A nanobody against a DUF2185 domain-containing protein from Bacteroidota

Target sequence: MNKKNFQEPLDTAVITTKYIVFGNSPILYVFHDEDGVWQFHGPEENINEDDAAIIRLDEMIKIDDSILSVSDLPVGWQAMRKDIYSDWRIVSPY

Starting nanobody (VHH) sequence: QVQLVESGGGLVQAGGSLRLSCAASGSIADMIRLGWYRQAPGKQRELVAAIVFGYLTYYADSVKGRFTLSRDNAKNTVYLQMNSLKPEDTAVYYCNVRDGTDYWGQGTQVTVSS

Predicted complex (target, then binder):
């Protein structure tokens, strides 16, 4: 099956964490929130504004291109996985 | 596969300076992340400094204003300039580069005497 792609331009701003950008945290949670913003989080709990990082979508894909497989996640939905070797589990807001 | 060799470590008195070098066997120009970690005896390895995507920078609070990460893409070399060294900076320092895979050097010892 061919790789899916995000609808957004590659220079779209996305929200992630400093633990993913500078550290070695895996991407375990993907959110396509109500405002159309994409967020990518690791296993860390209680993320606050000081832990956040904003990067481009193409930069996020360079960190871990497995997020392409959930690039069709509808607005308001989320995806999660136990570890980077697990399949994504899709979670509807409804 | 990229091989990394750190150099420039040694024994220095508190308040002194050292410049660490990390020579890479291949190009570092397109690496996602370049950085330095350190591990003191009995402690977990900690991130000291990093540059990501060529522009996003990180420095641990304990080294801000004293340490400067830099690179020379033409020489495939990453540097860590360490000024105003303290005994607490004593550790093995490891170079790290990432292109999707993390590559690590063997480390260089820095010892800061009081």

The starting design sat around target Phe22, which lies in a helix. Binder Arg33 in CDR1, Leu47 in the framework, and Val52, Leu56 and Tyr58 in CDR2 all lay against that residue. Arg33 also hydrogen bonded to the target backbone at Phe22 and Gly23, and to Asn24 in the following loop. On a second target helix, binder Phe53 met Glu59, Lys62 and Ile63, while binder Tyr55 hydrogen bonded to Glu59.

All structures and outcomes here are model predictions, unverified by experiment. Residues are numbered sequentially along each chain, not by an antibody scheme. Each variant was compared with the parent sequence, meaning the best design up to that point.

The predicted outcome of p.Leu56Val for engagement of the target was a large loss. Leu56 in CDR2 had rested against target Phe22, and with valine the model could not place the binder reliably. Valine is also hydrophobic, but it is shorter and branches next to the backbone, so it may have failed to reach the ring.

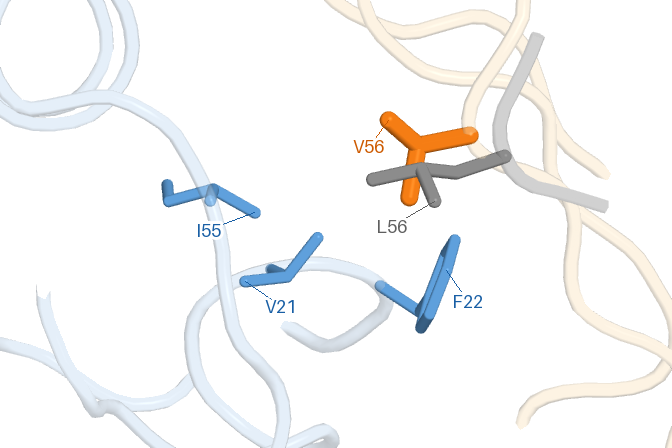
The p.Leu56Val site near target Val21, Phe22 and Ile55, with the old side chain gray, the new one orange and target residues blue. Only one of the repeated predictions is pictured each time, with dashes for its possible hydrogen bonds; the description keeps to bonds found in a majority of the models.

Under p.Thr101Val, the modelled interface was about as strong as before. Neither residue at this CDR3 position kept a steady contact with the target, so exchanging a hydroxyl for a methyl probably had little to act on. The parent sequence kept threonine.

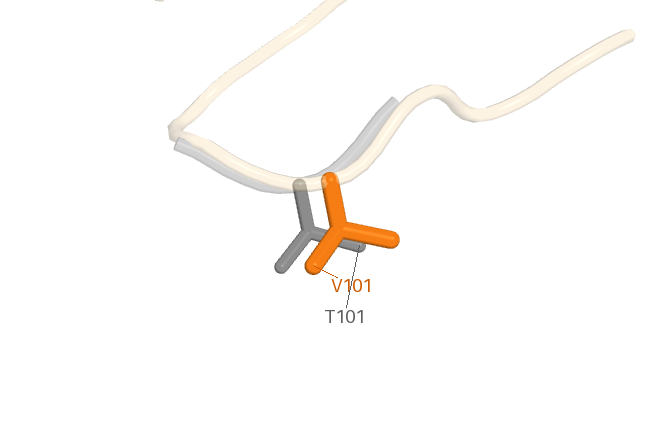
The p.Thr101Val site, with no target residue close enough to be drawn.

The predicted effect of p.Tyr55Gly on binding was severely detrimental. Tyr55 in CDR2 had lain against target Glu59 and hydrogen bonded to it, whereas the variant had no dependable docking position. Glycine removes both ring and hydroxyl and can loosen a loop, and this variant could not separate those effects.

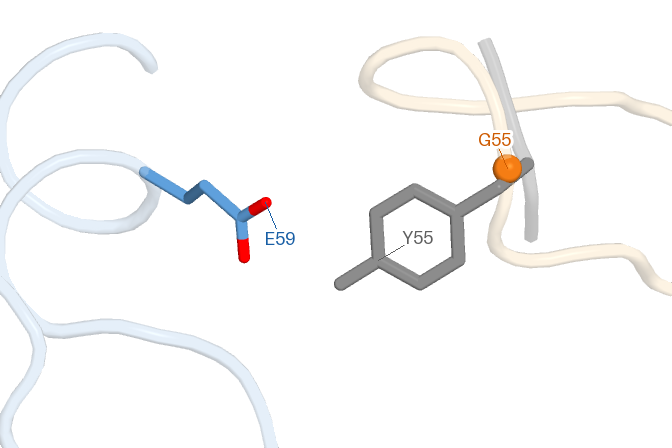
The p.Tyr55Gly site beside target Glu59.

With p.Phe53Leu on the binder, predicted binding went up. Phe53 in CDR2 had touched target Glu59, Lys62 and Ile63. Leucine kept Glu59 and Lys62, and neighboring binder Val52 now reached Ile63. The smaller hydrophobic side chain may have let the loop settle closer while still covering the carbon stretches of the charged target residues. This variant became the parent sequence.

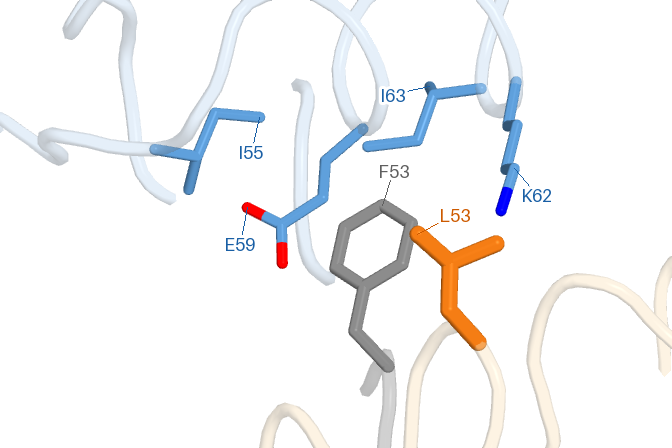
The p.Phe53Leu site with target Ile55, Glu59, Lys62 and Ile63.

In the p.Arg98His variant, computed recognition of the target improved over the parent sequence. Arg98 in CDR3 had only grazed target Gly23 and Asn24, and histidine made no lasting contact, so the contacts did not explain the gain. Removing a long, charged side chain that did little binding may have helped. The substitution was carried forward.

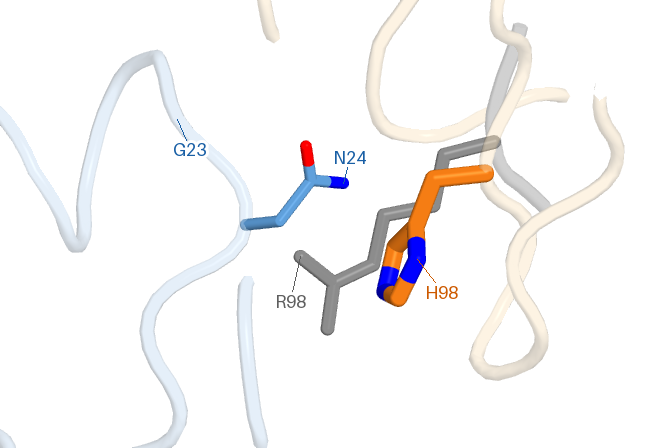
The p.Arg98His site near target Gly23 and Asn24.

The substitution p.Asp102Ser was flagged as making little difference to predicted affinity. Asp102 in CDR3 had brushed target Asn24, and serine formed a hydrogen bond to it. Such a bond may simply replace one to water, with little net benefit. Aspartate stayed in the parent sequence.

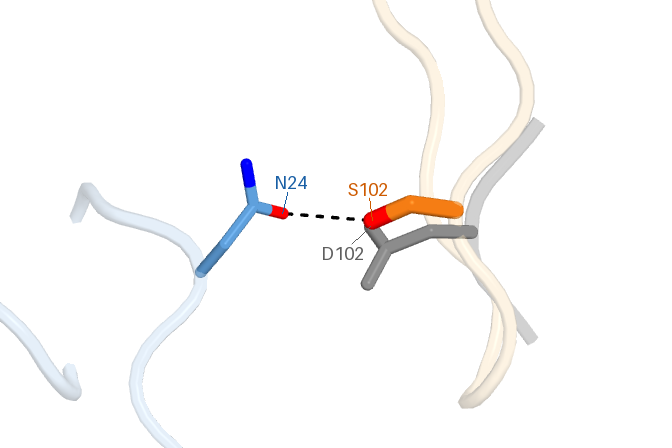
The p.Asp102Ser site beside target Asn24.

For p.Tyr55Phe, the predicted outcome was a heavy loss of engagement. Phenylalanine retains the ring that had rested on target Glu59 but lacks the hydroxyl that can donate a hydrogen bond to it, and the model found no convincing complex. Together with the glycine result, this suggested that the hydroxyl was important and that a ring alone was insufficient.

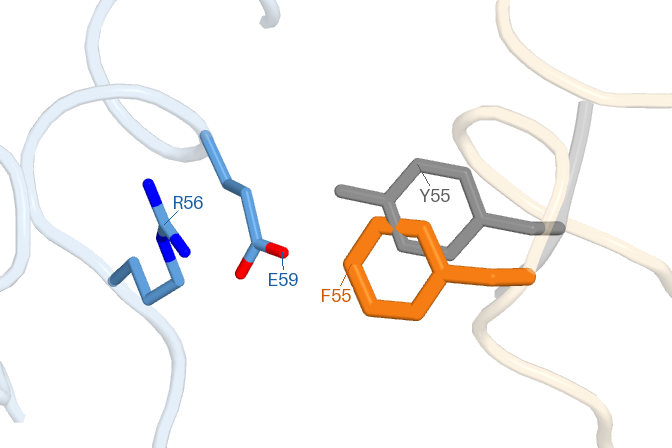
The p.Tyr55Phe site with target Arg56 and Glu59.

Under p.Leu56Ile, the interface was predicted to weaken. Isoleucine still met target Phe22 and also touched Glu59, but binder Arg33 lost its close contact with target Gly23. Since leucine and isoleucine are isomers, shape was the likely cause: branching near the backbone, as in valine, may have disturbed the fit. Leucine was retained.

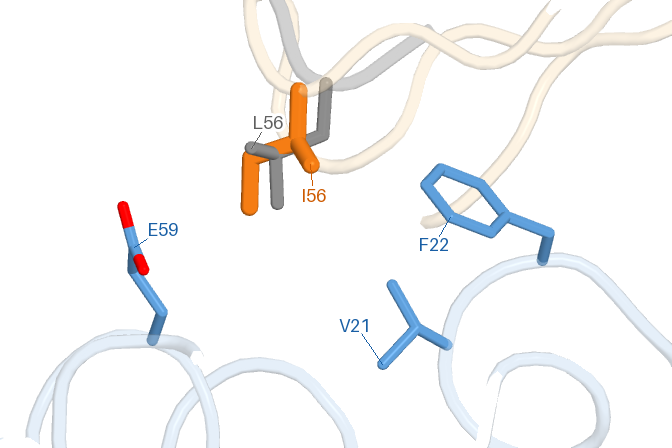
The p.Leu56Ile site with target Val21, Phe22 and Glu59.

The computed effect of p.Leu56Asp on binding was strongly unfavorable. Leucine had offered target Phe22 a nonpolar surface, and with aspartate the binder's placement became uncertain. A carboxylate is costly to bury against an aromatic ring, and nearby target Glu59 could have added charge repulsion.

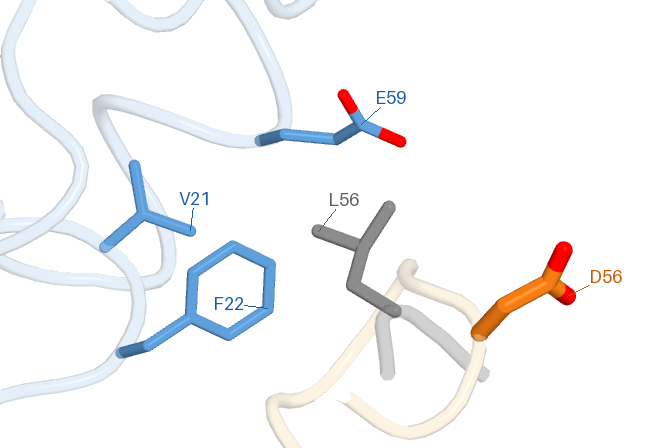
The p.Leu56Asp variant laid onto the earlier design's pose, with target Val21, Phe22 and Glu59.

With p.Ala50Ser, modelled binding rose relative to the parent sequence. Ala50 in CDR2 had touched target Phe22, and serine instead hydrogen bonded to that residue's backbone, while binder Arg33 gave up its own bond there. A small hydroxyl may have satisfied this backbone group more comfortably than the long arginine. Ser50 joined the parent sequence.

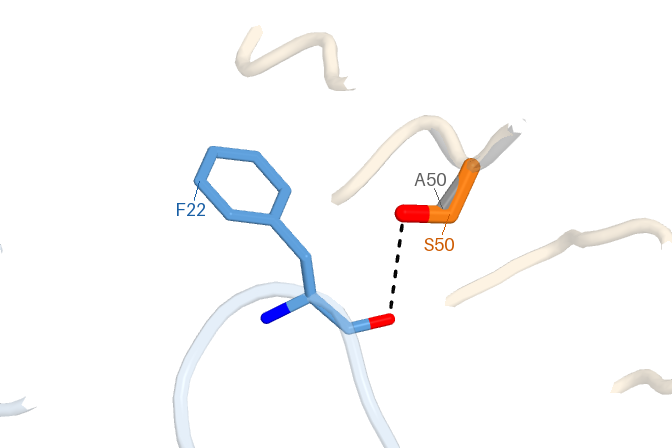
The p.Ala50Ser site beside target Phe22.

In the p.Leu53Glu variant, predicted recognition was far poorer than in the parent sequence. Leu53 had lain across target Glu59 and Lys62, and glutamate left the model without a trustworthy arrangement of the two proteins. Pairing with Lys62 might have seemed possible, but lost hydrophobic cover and repulsion from Glu59 plausibly outweighed it.

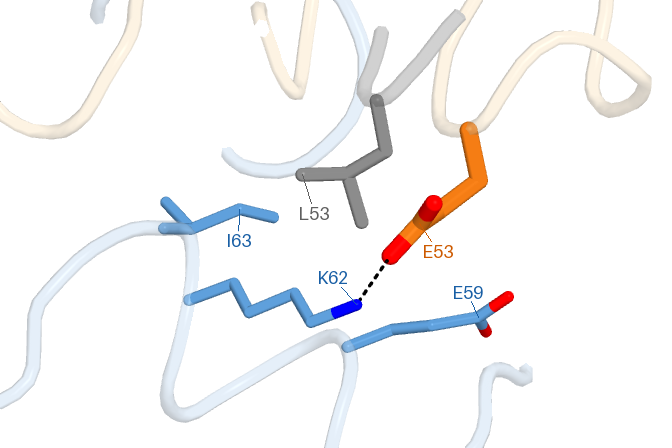
The p.Leu53Glu site with target Glu59, Lys62 and Ile63.

The substitution p.Arg33Asn was flagged for a predicted gain in affinity. In the parent sequence, Arg33 in CDR1 had touched target Phe22 and Gly23 and bonded to the Gly23 backbone. Asparagine hydrogen bonded to the Phe22 backbone, a contact that binder Ser50 now lost, and both touched and bonded to target Asn24. CDR3 became involved too: binder Asn96 and Asp102 hydrogen bonded to Asn24, and His98 settled against it. The short amide, able to donate and accept hydrogen bonds, probably made room for this network. This variant became the parent sequence.

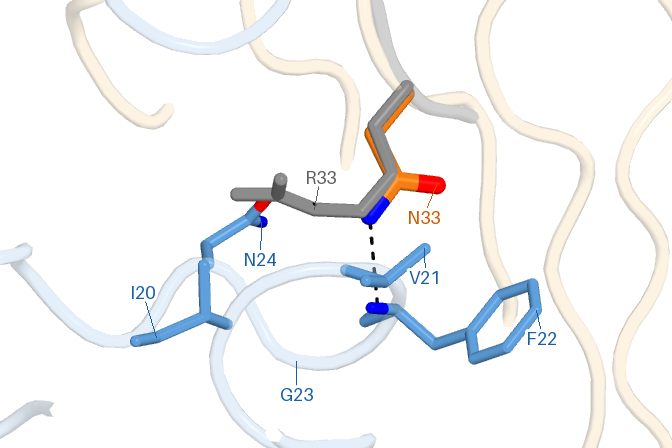
The p.Arg33Asn site with target Ile20, Val21, Phe22, Gly23 and Asn24.

The expected outcome of p.Leu53Tyr for engagement was a steep loss. Where leucine had covered target Glu59 and Lys62, tyrosine gave no well-defined complex. Phenylalanine had been accommodated here in the starting design, so the ring alone was an unlikely cause. The hydroxyl's added length and polarity may have been responsible, although other positions had changed in the meantime.

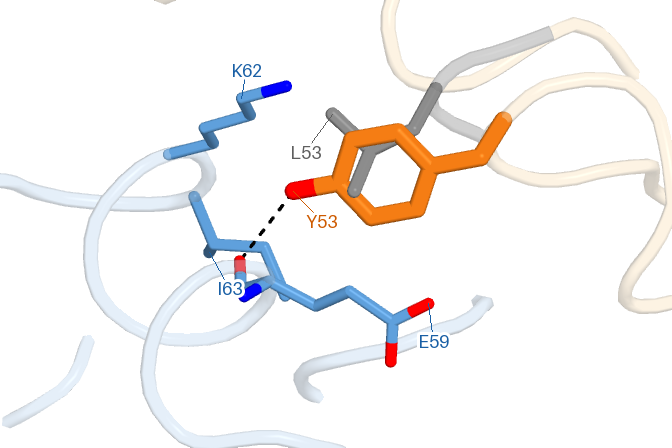
The p.Leu53Tyr site with target Glu59, Lys62 and Ile63.

Under p.Leu53Glu, now made in the parent sequence carrying Asn33, the predicted interface became much weaker. Replacing the leucine against target Glu59 and Lys62 again left the docking unresolved. The new network around target Asn24 apparently could not compensate for an acid at this position.

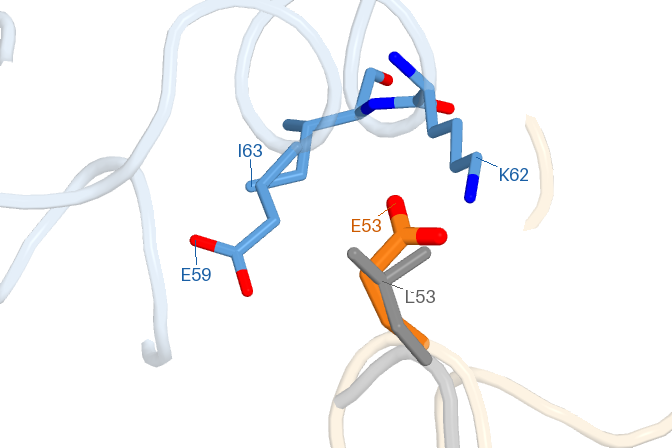
The p.Leu53Glu variant laid onto the earlier design's pose, with target Glu59, Lys62 and Ile63.

The modelled effect of p.Tyr55Phe, also revisited in this background, was highly detrimental. By now Tyr55 hydrogen bonded to target Arg56, on a strand, as well as to Glu59. Phenylalanine's side chain could make neither bond, and no reliable binding position emerged. A tyrosine hydroxyl can both accept from arginine and donate to glutamate, which likely explained its fit here.

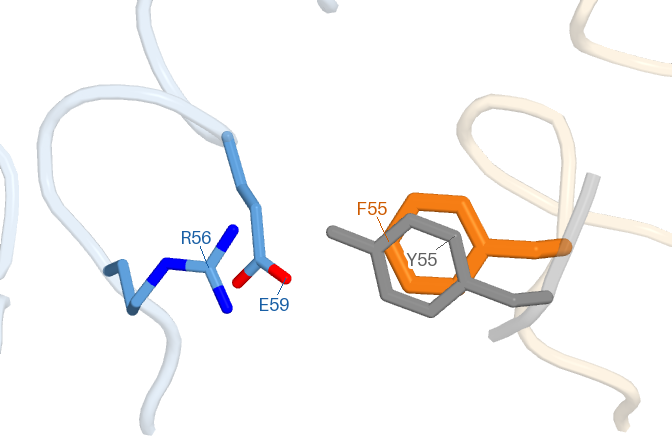
The p.Tyr55Phe variant laid onto the earlier design's pose, with target Arg56 and Glu59.

With p.Leu53His, predicted binding fell sharply. The model could no longer seat the binder with confidence once histidine replaced the leucine against target Glu59 and Lys62. Histidine is smaller than the tolerated phenylalanine, so polarity seemed a better explanation than bulk, in keeping with glutamate and tyrosine.

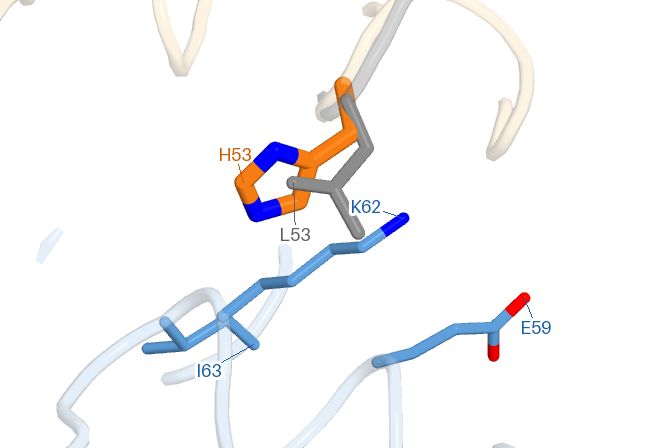
The p.Leu53His site with target Glu59, Lys62 and Ile63.

In the p.His98Thr variant, computed recognition was much poorer than in the parent sequence. Threonine touched target Asn24 as histidine had, but binder Tyr55, over in CDR2, lost its hydrogen bond to target Arg56. The local contacts did not account for so large a drop. The histidine ring may have helped set the binder's angle.

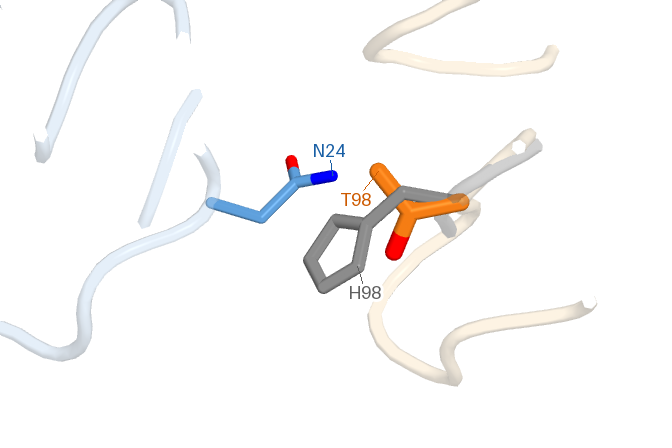
The p.His98Thr site beside target Asn24.

The substitution p.Leu56His was flagged for a large predicted loss of affinity. Histidine kept leucine's contact with target Phe22 and also touched and hydrogen bonded to Glu59, but binder Tyr55 lost its bond to target Arg56. The polar ring may have competed with Tyr55 around Glu59 while making a poorer partner for Phe22. The parent sequence was unchanged.

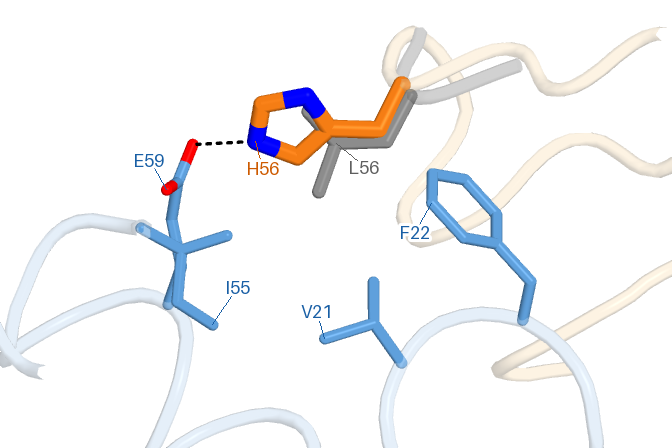
The p.Leu56His site with target Val21, Phe22, Ile55 and Glu59.

The best design overall carried p.Arg33Asn, p.Ala50Ser, p.Phe53Leu and p.Arg98His. It was predicted to bind far better than the starting design, with a confidently modelled interface.

Final sequence: QVQLVESGGGLVQAGGSLRLSCAASGSIADMINLGWYRQAPGKQRELVASIVLGYLTYYADSVKGRFTLSRDNAKNTVYLQMNSLKPEDTAVYYCNVHDGTDYWGQGTQVTVSS

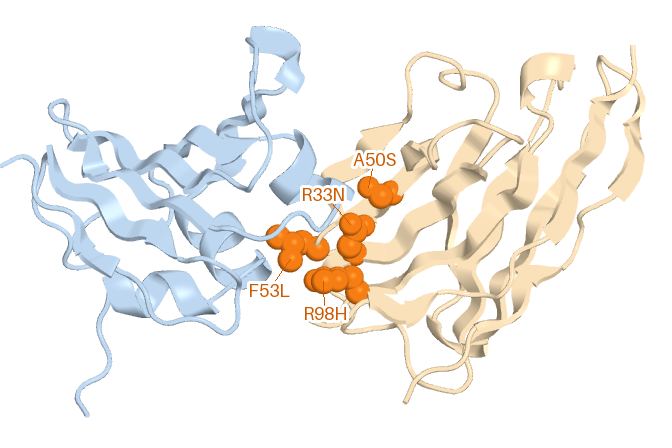
The final complex, with the target pale blue, the binder pale orange and side chains that differ from the start as orange spheres.

For this target, the predictions favored a hydrophobic surround for Phe22, supplied by binder Leu47, Val52, Leu56 and Tyr58. Of these, only position 56 was varied, and it preferred leucine to beta-branched, acidic or polar aromatic side chains. Along the target's second helix, binder Ile32 and Val52 covered Ile63, and position 53 favored a moderately sized hydrophobic residue against Glu59 and Lys62. Binder position 55 called for tyrosine, with its hydroxyl available to target Arg56 and Glu59.

At the target's Phe22 backbone and Asn24, the predictions favored a short amide at binder position 33, supported by Asn96, His98 and Asp102. Serine was preferred to alanine at 50, although its hydrogen bond did not persist in the final design, and the substitutions tried at 101 and 102 mattered little. They argued against glutamate, tyrosine or histidine at 53, threonine at 98, any loss of the Tyr55 hydroxyl, and trading Leu56 for a new hydrogen bond.